# Reading a Thioesterase Surface, One Substitution at a Time

The target is a thioesterase domain-containing protein from Corynebacterium, and the sequence shown may be one domain of it. The binder is a 78-residue miniprotein. Each step below makes one or two substitutions in the best design so far, called the parent, and the result replaces the parent only if it is predicted to bind better.

Target sequence: MSTEDNTNTSAQVHTTRIPVRWSDFDRFNHLNNVSYIEVAQEARTAFAQDEFAARGLPIPAVFVRRTEVDYFRPILPDTTAVEIDTTVVQIGTTSFTTHQSIKDRNGTVCCTVDCVQIAVDLATSSPRAITKHELGVLTQVADSAVINEATSADDSAEASADD

Starting binder sequence: SEEDELEERMFREFLKVFKEIKEKYPGIKSFKELQEAARIAAKEVRKRFGVSKYQKSGDPNYKRVRIYDFELPGFSSQ

Computed backbone of the complex, before any changes:
């Protein structure tokens, strides 16, 4: 039984290791900028597999609406895999934002990737509301501030309807 | 910001083009086919707006890149 963290100092984090290949390094012995984006996507796919499919839940279809990448430090060729942490930093009605930290073998954050994803109803090709089950999964990897905002808005709407 | 407004206009156009592709080719049904339709729509939208897939975002002294690739990501297959 884990206790939910009631502070902003701790969040559950999805962590995965994604292999990199020698061909992912450029002539300056740095990981190609495109490769950071590709491994971040692989990590988001792993997150979806681990947190939805492996738990018997359908993976939501999403459109990527925005990807923003901050490059801080090069990843050097002695790196055979990167460790990527994924958290959810914002949850809206139809959208959520993942924040990913791409770390080298020493645990140094070399790059961050923020990805805004829109839940989609593929039959209508339109954005749709995030379901309560999806919200439950997303909040498992969110900090307490994000959880409180997402659940407080929902609770307030419910309370108004009861009145 | 102008970048956020551009992105919003591009995303609306992406949704429109994606729907048009599905209407034109009603045989598109599998997830893989829908992913390909999304790739085509995203490429068309970037063409219409005159932007490359990888655009430098914000301050030139700051290494931030915004990516205009409105994709339907799939699951990693092993």
């Amino acid at each position: 039984m884990s206790t939910e963290d009631n502070t902003n100092t701790s969040a559950q984090v999805h962590t995965t290791r994604i292999p990199v290949r020698w061909s992912d390094f450029d002539r300056f012995n740095h990981l190609n900028n495109v490769s950071y984006i590709e491994v971040a996507q692989e990590a988001r796919t792993a997150f979806a597999q681990d947190e939805f499919a492996a738990r018997g839940l359908p993976i939501p279809a999403v459109f990527v609406r925005r990807t923003e990448v901050d490059y801080f430090r090069p990843i050097l060729p002695d790196t055979t895999a990167v460790e990527i942490d994924t958290t959810v930093v914002q949850i809206g009605t139809t959208s959520f934002t993942t924040h990913q930290s791409i770390k080298d073998r020493n645990g140094t954050v070399c790059c961050t990737v923020d990805c805004v994803q829109i839940a989609v109803d593929l039959a209508t090709s339109s954005p749709r509301a995030i379901t309560k089950h999806e919200l439950g999964v997303l909040t498992q990897v969110a900090d307490s501030a994000v959880i409180n905002e997402a659940t407080s808005a929902d609770d307030s709407a419910e309370a108004s309807a009861d009145d | 910001s102008e970048e956020d407004e551009l992105e919003e206009r591009m995303f609306r156009e992406f949704l429109k083009v994606f729907k048009e592709i599905k209407e034109k080719y009603p045989g598109i049904k599998s997830f893989k086919e829908l992913q390909e339709a999304a790739r085509i729509a995203a490429k068309e939208v970037r063409k219409r707006f005159g932007v490359s897939k990888y655009q430098k975002s914000g301050d030139p002294n700051y290494k931030r890149v915004r990516i205009y690739d409105f994709e339907l990501p799939g699951f990693s297959s092993q």

Structures and outcomes alike are computed, not measured: the binding changes reflect how a structure prediction model rates each variant's interface.

In the starting model, the binder's first helix lies across the target. Its aromatic and aliphatic face (F11, F14, L15, F18) covers the target's F63, with D4 and E7 near target R65 and R66 at one end and K19 and K22 near S125, S126 and L122 at the other. F31, on the second helix, also rests against L122. Further along, binder residues 63 to 67 pair with the target strand that runs from T67 to Y71. The tail, from F70 to F75, then follows target residues I59 to R65.

## Step 1: E7R/Y62F

The predicted outcome of E7R/Y62F for engagement of the target is no change, so the parent stays as it was. E7, on the first helix, forms salt bridges with target R65 and R66. R7 instead sits close to R66, like charge beside like, and forms a salt bridge with target E68. In the loop before the pairing strand, Y62 lies against target D70, while F62 has no lasting contact. The binder's own R66 also loses its packing against target R66 and E68. The new salt bridge to E68 may offset what E7 gave up, though the two substitutions can't be separated.

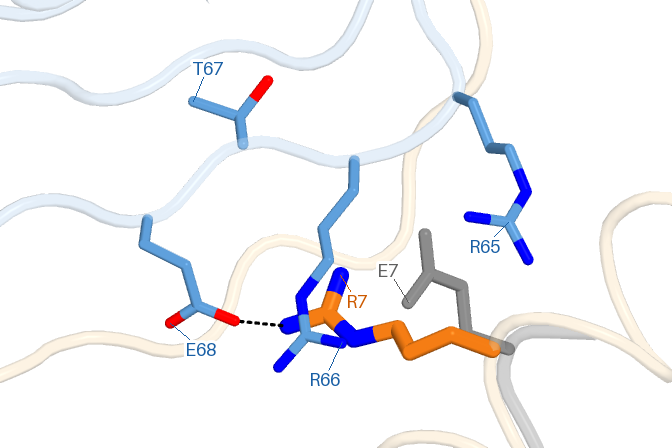
Close-up of E7R near target R65, R66, T67 and E68, with the old side chain in gray, the new one in orange and the target's residues in blue. Here and below, any dashes link polar atoms that lie close in one sampled model; the discussion ignores those that don't recur across predictions.

## Step 2: K19Y/R66K

Our model suggests that K19Y/R66K hinders recognition of the target, and the parent is kept. On the first helix, Y19 preserves what K19 had: contact with target S125 and a hydrogen bond to S126. On the pairing strand, binder R66 lies against target R66 and E68 and forms a salt bridge with E68. K66 still touches E68, but the salt bridge is gone. Elsewhere, binder E8 gains a salt bridge with target R65. The listed losses are all at position 66, which hints that lysine is the poorer partner for E68, but the pair was only tried together.

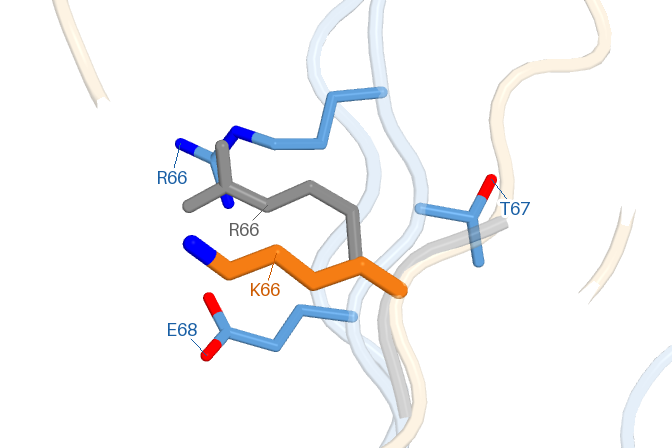
Close-up of R66K beside target R66, T67 and E68.

## Step 3: K63N

For the K63N variant, the predicted binding affinity improves, and this design becomes the new parent. Position 63 is at the start of the strand pairing, where its backbone hydrogen-bonds with the backbone of target Y71. N63 keeps that link but loses the lysine side chain's packing against Y71. Further along, the backbone of F70 gains a hydrogen bond with that of target V64. That extra pairing may contribute, but the contacts at position 63 itself don't explain the gain.

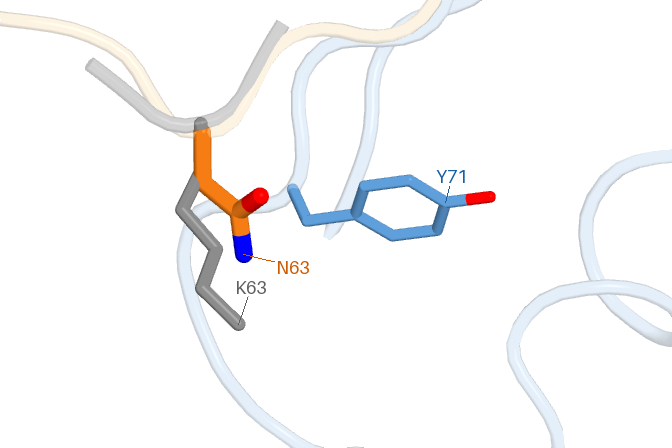
Close-up of K63N next to target Y71.

## Step 4: K22L

If K22L is tested, it is expected to come out behind the parent, which therefore stays. K22, near the end of the first helix, uses its side chain to hydrogen-bond with the backbone of target L122 and with S125. L22 does neither and only grazes S125. Binder L34 and L72 also lose their contacts with L122. The likely reason is polarity: leucine's side chain cannot form hydrogen bonds.

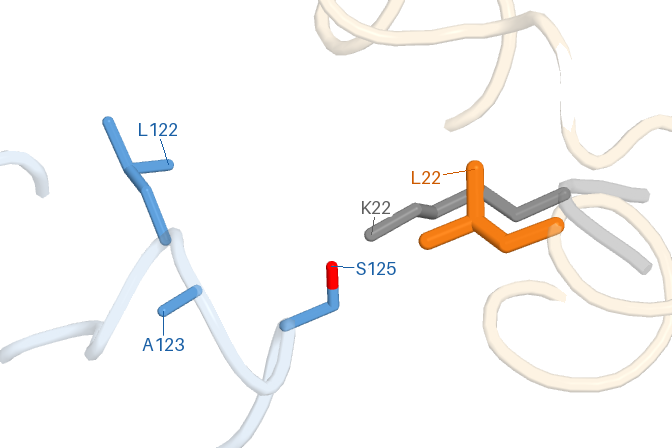
Close-up of K22L near target L122, A123 and S125.

## Step 5: E7I/F75M

The predicted outcome of E7I/F75M for engagement of the target is no change, and the parent carries on. I7 keeps some contact with target R66 but gives up the salt bridges of E7 to R65 and R66. In the tail, F75 rests on target I59, whereas M75 finds no stable partner. Binder L34 loses L122, and binder R66 loses target R66. On the other side of the ledger, E71 now touches V64, and binder E3 no longer sits near the like-charged E68. These small gains may balance the losses, but the contacts alone don't settle it.

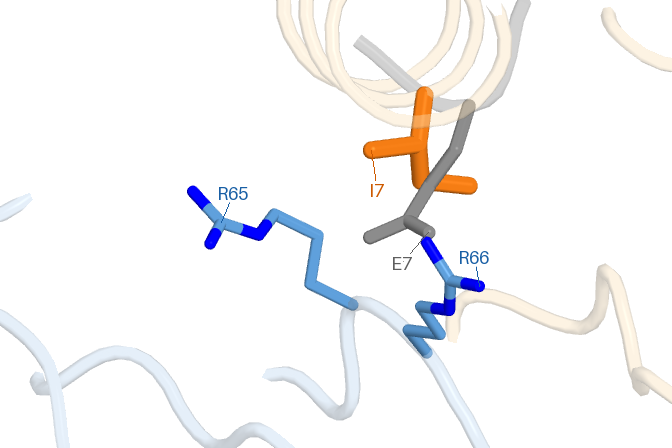
Close-up of E7I facing target R65 and R66.

## Step 6: F11Y/F14P

Our model suggests that F11Y/F14P strongly hinders recognition of the target; the parent is unchanged. Both positions are in the middle of the first helix. F11 nestles among target F63, R65 and I118, and F14 lies on F63. For the variant, the model can't place the binder with confidence, so there are no new contacts to interpret. Proline tends to disrupt helices, which could be enough to upset this one, but the effect of F11Y can't be judged separately.

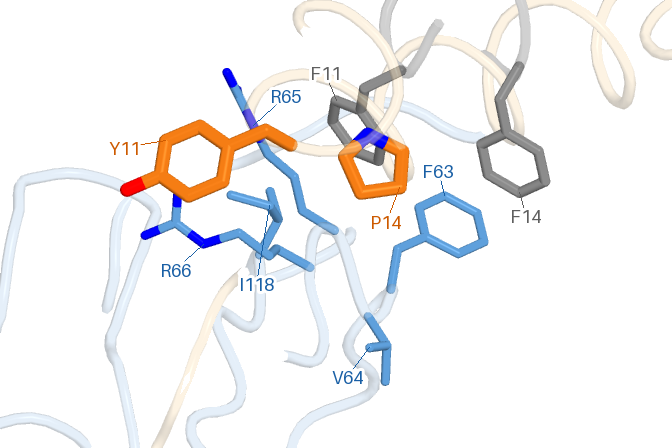
F11Y and F14P, with the variant laid onto the earlier design's pose, near target F63, V64, R65, R66 and I118.

## Step 7: R64E/S76Q

For the R64E/S76Q variant, the predicted binding affinity declines, and the parent remains. R64, on the pairing strand, forms a salt bridge with target D70. E64 still lies against D70, but now as one negative charge beside another, with E68 close by as well. In the tail, S76 has no lasting contact, while the side chain of Q76 hydrogen-bonds to the backbone of target I59. E71 also gains contact with V64, and E3 moves out of E68's reach. Charge repulsion at position 64 is the likely problem, outweighing these gains.

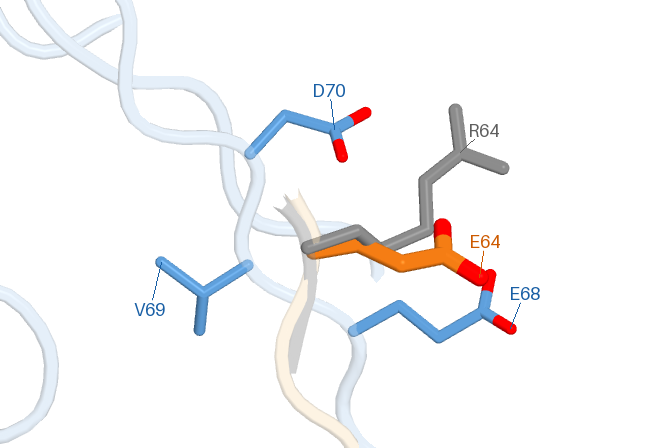
Close-up of R64E beside target E68, V69 and D70.

## Step 8: K22R

If K22R is tested, it is expected to come out level with the parent, which is kept. The side chain of R22 makes the same hydrogen bonds as that of K22, to the backbone of target L122 and to S125. Nearby, K19 picks up contact with S125 and a hydrogen bond to S126. Arginine is also long and positively charged, so it probably does the same job as lysine here.

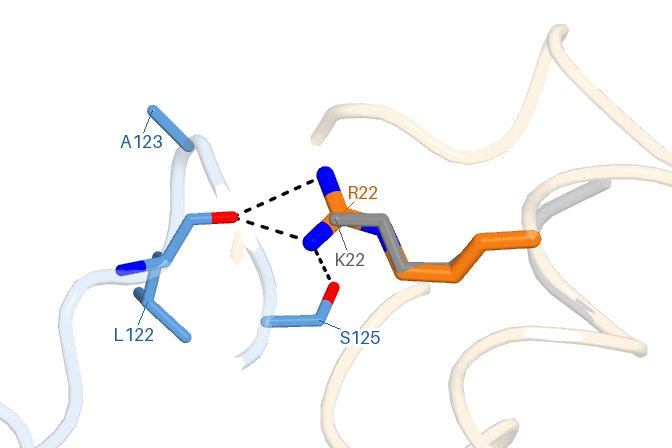
Close-up of K22R near target L122, A123 and S125.

## Step 9: L34I

The predicted outcome of L34I for engagement of the target is a loss, so the parent stands. L34 is on the second helix, where it leans on target L122. I34 leans on the same residue, and no other contact changes. The two side chains are equally greasy and differ only in shape, so the contacts don't explain this result.

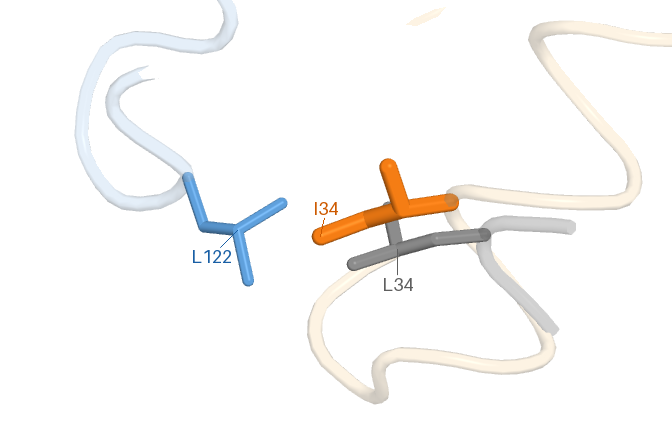
Close-up of L34I against target L122.

## Step 10: S76H

Our model suggests that S76H does not affect recognition of the target, and the parent is retained. S76, near the end of the tail, has no stable contact with the target. H76 is larger but only brushes I59. With so little gained or lost, a level result makes sense.

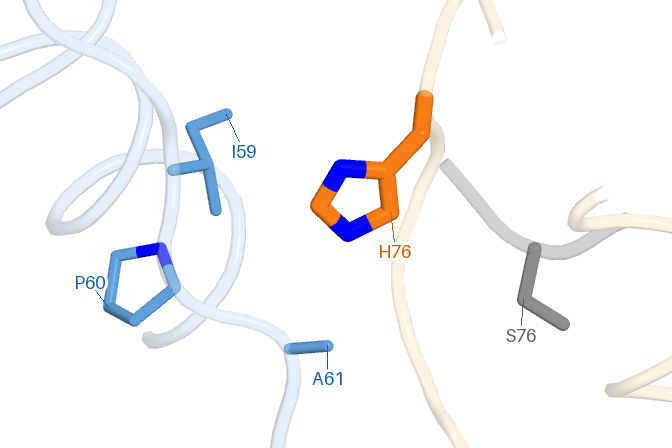
S76H near target I59, P60 and A61, with the old binder laid onto the new pose.

## Step 11: F14K/L72F

For the F14K/L72F variant, the predicted binding affinity declines sharply, and the parent is kept. F14 covers target F63 from the first helix, whereas K14 makes no lasting contact. In the tail, L72 touches both F63 and L122; F72 keeps only F63. L34 also loses L122, and the F70 backbone loses its bond with V64. Several gains fail to compensate: F70 moves onto F63, while E71 reaches V64 and forms a salt bridge with target R44. Replacing a greasy aromatic with a charged side chain over F63 is a plausible cause, though L72F may share in it.

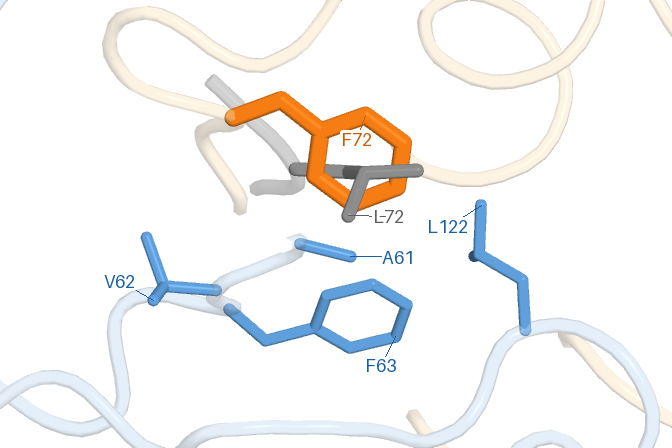
Close-up of L72F near target A61, V62, F63 and L122.

## Step 12: A38L

If A38L is tested, it is expected to come out far behind the parent, which stays in place. A38, on the second helix, just reaches target F63. L38 makes fuller contact with it, yet other contacts disappear: F31 leaves L122, P73 leaves V64, and the backbone bond between F70 and V64 is lost. The larger side chain may crowd this spot and push its neighbors out of place.

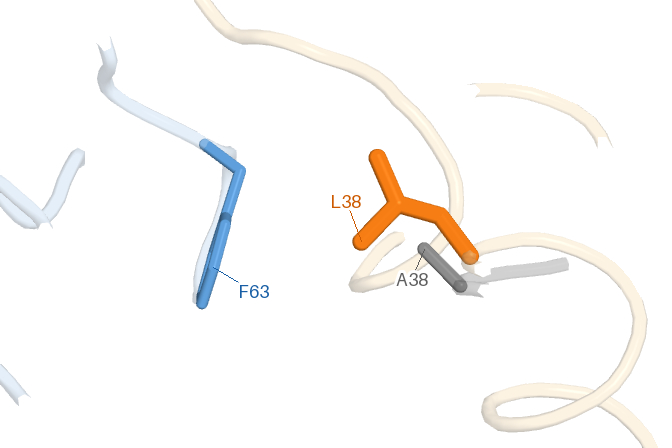
Close-up of A38L over target F63.

## Step 13: F11H/K22D

The predicted outcome of F11H/K22D for engagement of the target is a large loss, and the parent is unchanged. H11 keeps only target R65 from F11's set, giving up F63 and I118. D22 still hydrogen-bonds to S125 but loses the backbone of L122. L15 comes away from F63, and the backbones of F70 and E71 both lose their bonds with V64. A38 moves onto F63, and F75 onto R44 and V62, without rescuing the design. Histidine is smaller and more polar than phenylalanine, which may suit this greasy pocket poorly, but K22D can't be ruled out as a cause.

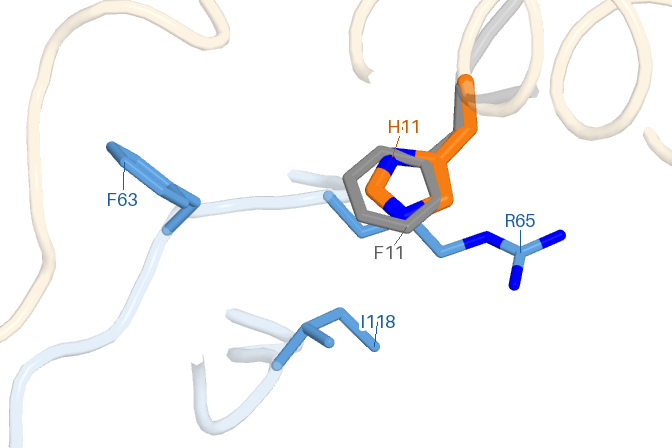
Close-up of F11H among target F63, R65 and I118.

## Step 14: E7V/R64W

Our model suggests that E7V/R64W hinders recognition of the target, so the parent remains. V7 touches target R65 but has none of E7's salt bridges to R65 and R66. W64 still lies on D70, without R64's salt bridge. K19 gains contact with S125 and a hydrogen bond to S126, and E3 is no longer near E68. Both substitutions remove a charge that had an opposite partner, a plausible reason for the decline, though their shares can't be divided.

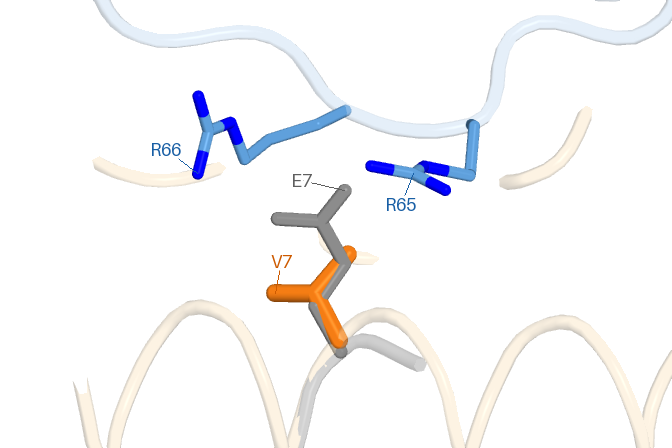
Close-up of E7V facing target R65 and R66.

## Step 15: F11S/S76L

For the F11S/S76L variant, the predicted binding affinity declines sharply, and the parent is kept. S11 touches only target R65, leaving F63 and I118 uncovered. L76 merely skims I59 and P60. D4 loses its salt bridge with R66, and F31 loses L122. K19 reaches S125, while D69 touches V64 and its side chain hydrogen-bonds to the backbone of T67. Serine is probably too small and polar to replace F11, although S76L came along with it.

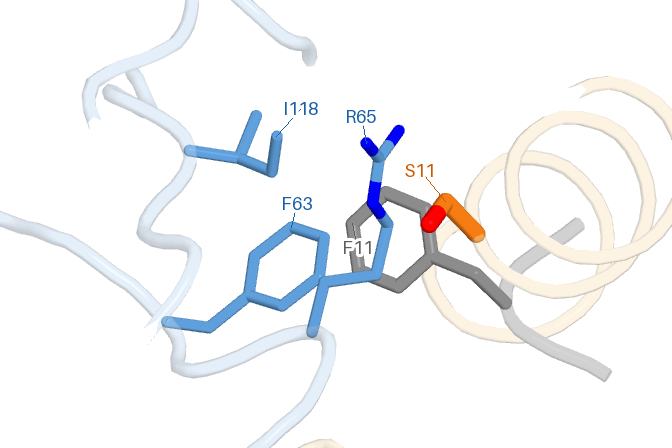
Close-up of F11S among target F63, R65 and I118.

## Step 16: I67V/F75Y

If I67V/F75Y is tested, it is expected to come out ahead of the parent, and it becomes the new parent. On the pairing strand, V67 keeps its backbone bond with target T67 and its contact with that residue, but no longer reaches I37. In the tail, F75 rests on I59, while Y75 hydrogen-bonds to R44 and Q117 and lies against both, along with T45 and A48. Next door, S76 touches A61, and its side chain hydrogen-bonds to the backbone of V62. Binder R66 loses its packing on E68. Tyrosine's hydroxyl, which phenylalanine lacks, may account for part of the gain, but I67V was made at the same time.

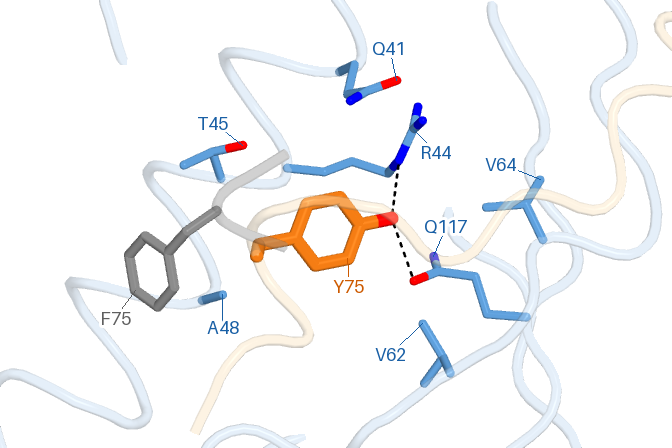
F75Y near target Q41, R44, T45, A48, V62, V64 and Q117, with the old binder laid onto the new pose.

## Step 17: L34R/P73E

The predicted outcome of L34R/P73E for engagement of the target is an improvement, and this design becomes the parent. R34 stays against target L122, and its side chain adds a hydrogen bond to that residue's backbone. In the tail, P73 touches V62 and V64. E73 keeps V64, pairs backbone to backbone with V62, hydrogen-bonds to Q41 and forms a salt bridge with R44. Y75 now also touches L122, and S76 touches I59. There are costs: K22 loses the L122 backbone, L72 loses L122, and F70 loses its backbone bond with V64. Opposite charges meeting at E73 and R44 may help, but neither substitution was tried alone.

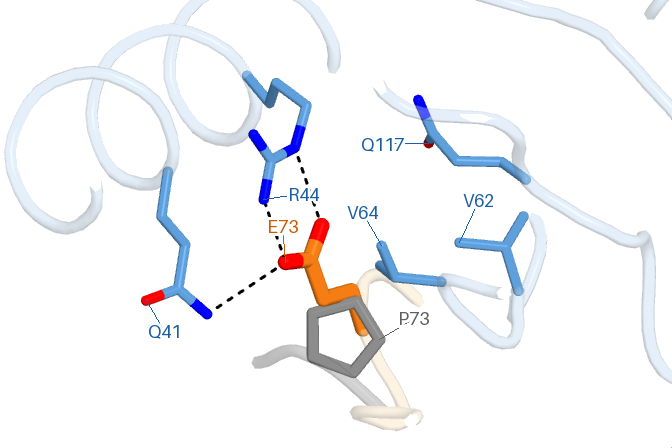
Close-up of P73E near target Q41, R44, V62, V64 and Q117.

## The overall best design

The best design is the one from Step 17. It carries K63N, I67V, F75Y, L34R and P73E, and is predicted to bind far better than the starting design.

Final binder sequence: SEEDELEERMFREFLKVFKEIKEKYPGIKSFKERQEAARIAAKEVRKRFGVSKYQKSGDPNYNRVRVYDFELEGYSSQ

Its modelled interface is confident. The first helix still covers F63, and E73 holds R44 and Q41. Y75 has shifted from its Step 16 position: its backbone now pairs with I59 and P60, and it rests on A61 and L122.

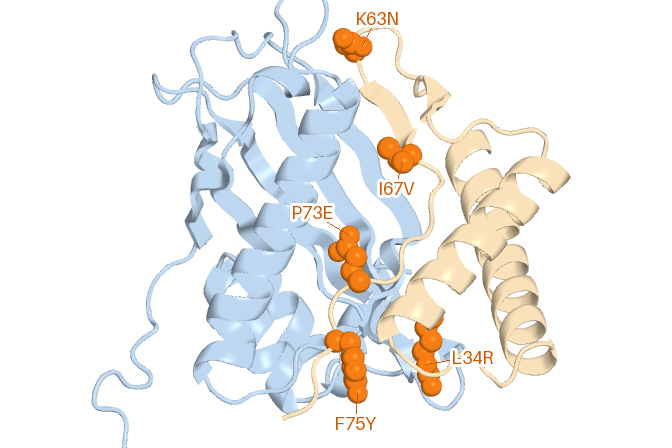
The whole final complex, with the target in pale blue, the binder in pale orange and the side chains that differ from the start as orange spheres.

## What this target wants from a binder

The predictions favor a large, greasy aromatic face over target F63. Phenylalanine at positions 11 and 14 is the safest choice: every variant that replaced either one fell far behind, though always alongside a second substitution. Position 38, close by, favors a small residue, since leucine there was predicted to be much worse.

Near L122 and S125, position 22 wants a long, positively charged side chain that can hydrogen-bond. Lysine and arginine rank level, and leucine falls behind. At position 34, isoleucine ranks below leucine, while arginine appears in an improved design, together with P73E.

Along the pairing strand, the acidic residues E68 and D70 favor positive partners. Arginine is the choice to keep at 64, where glutamate and tryptophan both came with declines, and probably at 66, where lysine did. Each of those was tested in a pair. Asparagine at 63 is favored on its own evidence, even though its contacts don't say why.

In the tail, glutamate at 73 suits the positive R44, and tyrosine at 75 looks promising, though each arrived with a partner. Positions 7 and 76 are more forgiving. Arginine and isoleucine at 7 came in level within pairs, as did histidine at 76 alone, so neither is an obvious place to seek large gains.

The main things to avoid are small or polar replacements for F11, proline or lysine at 14, extra bulk at 38, and negative charge facing E68 and D70.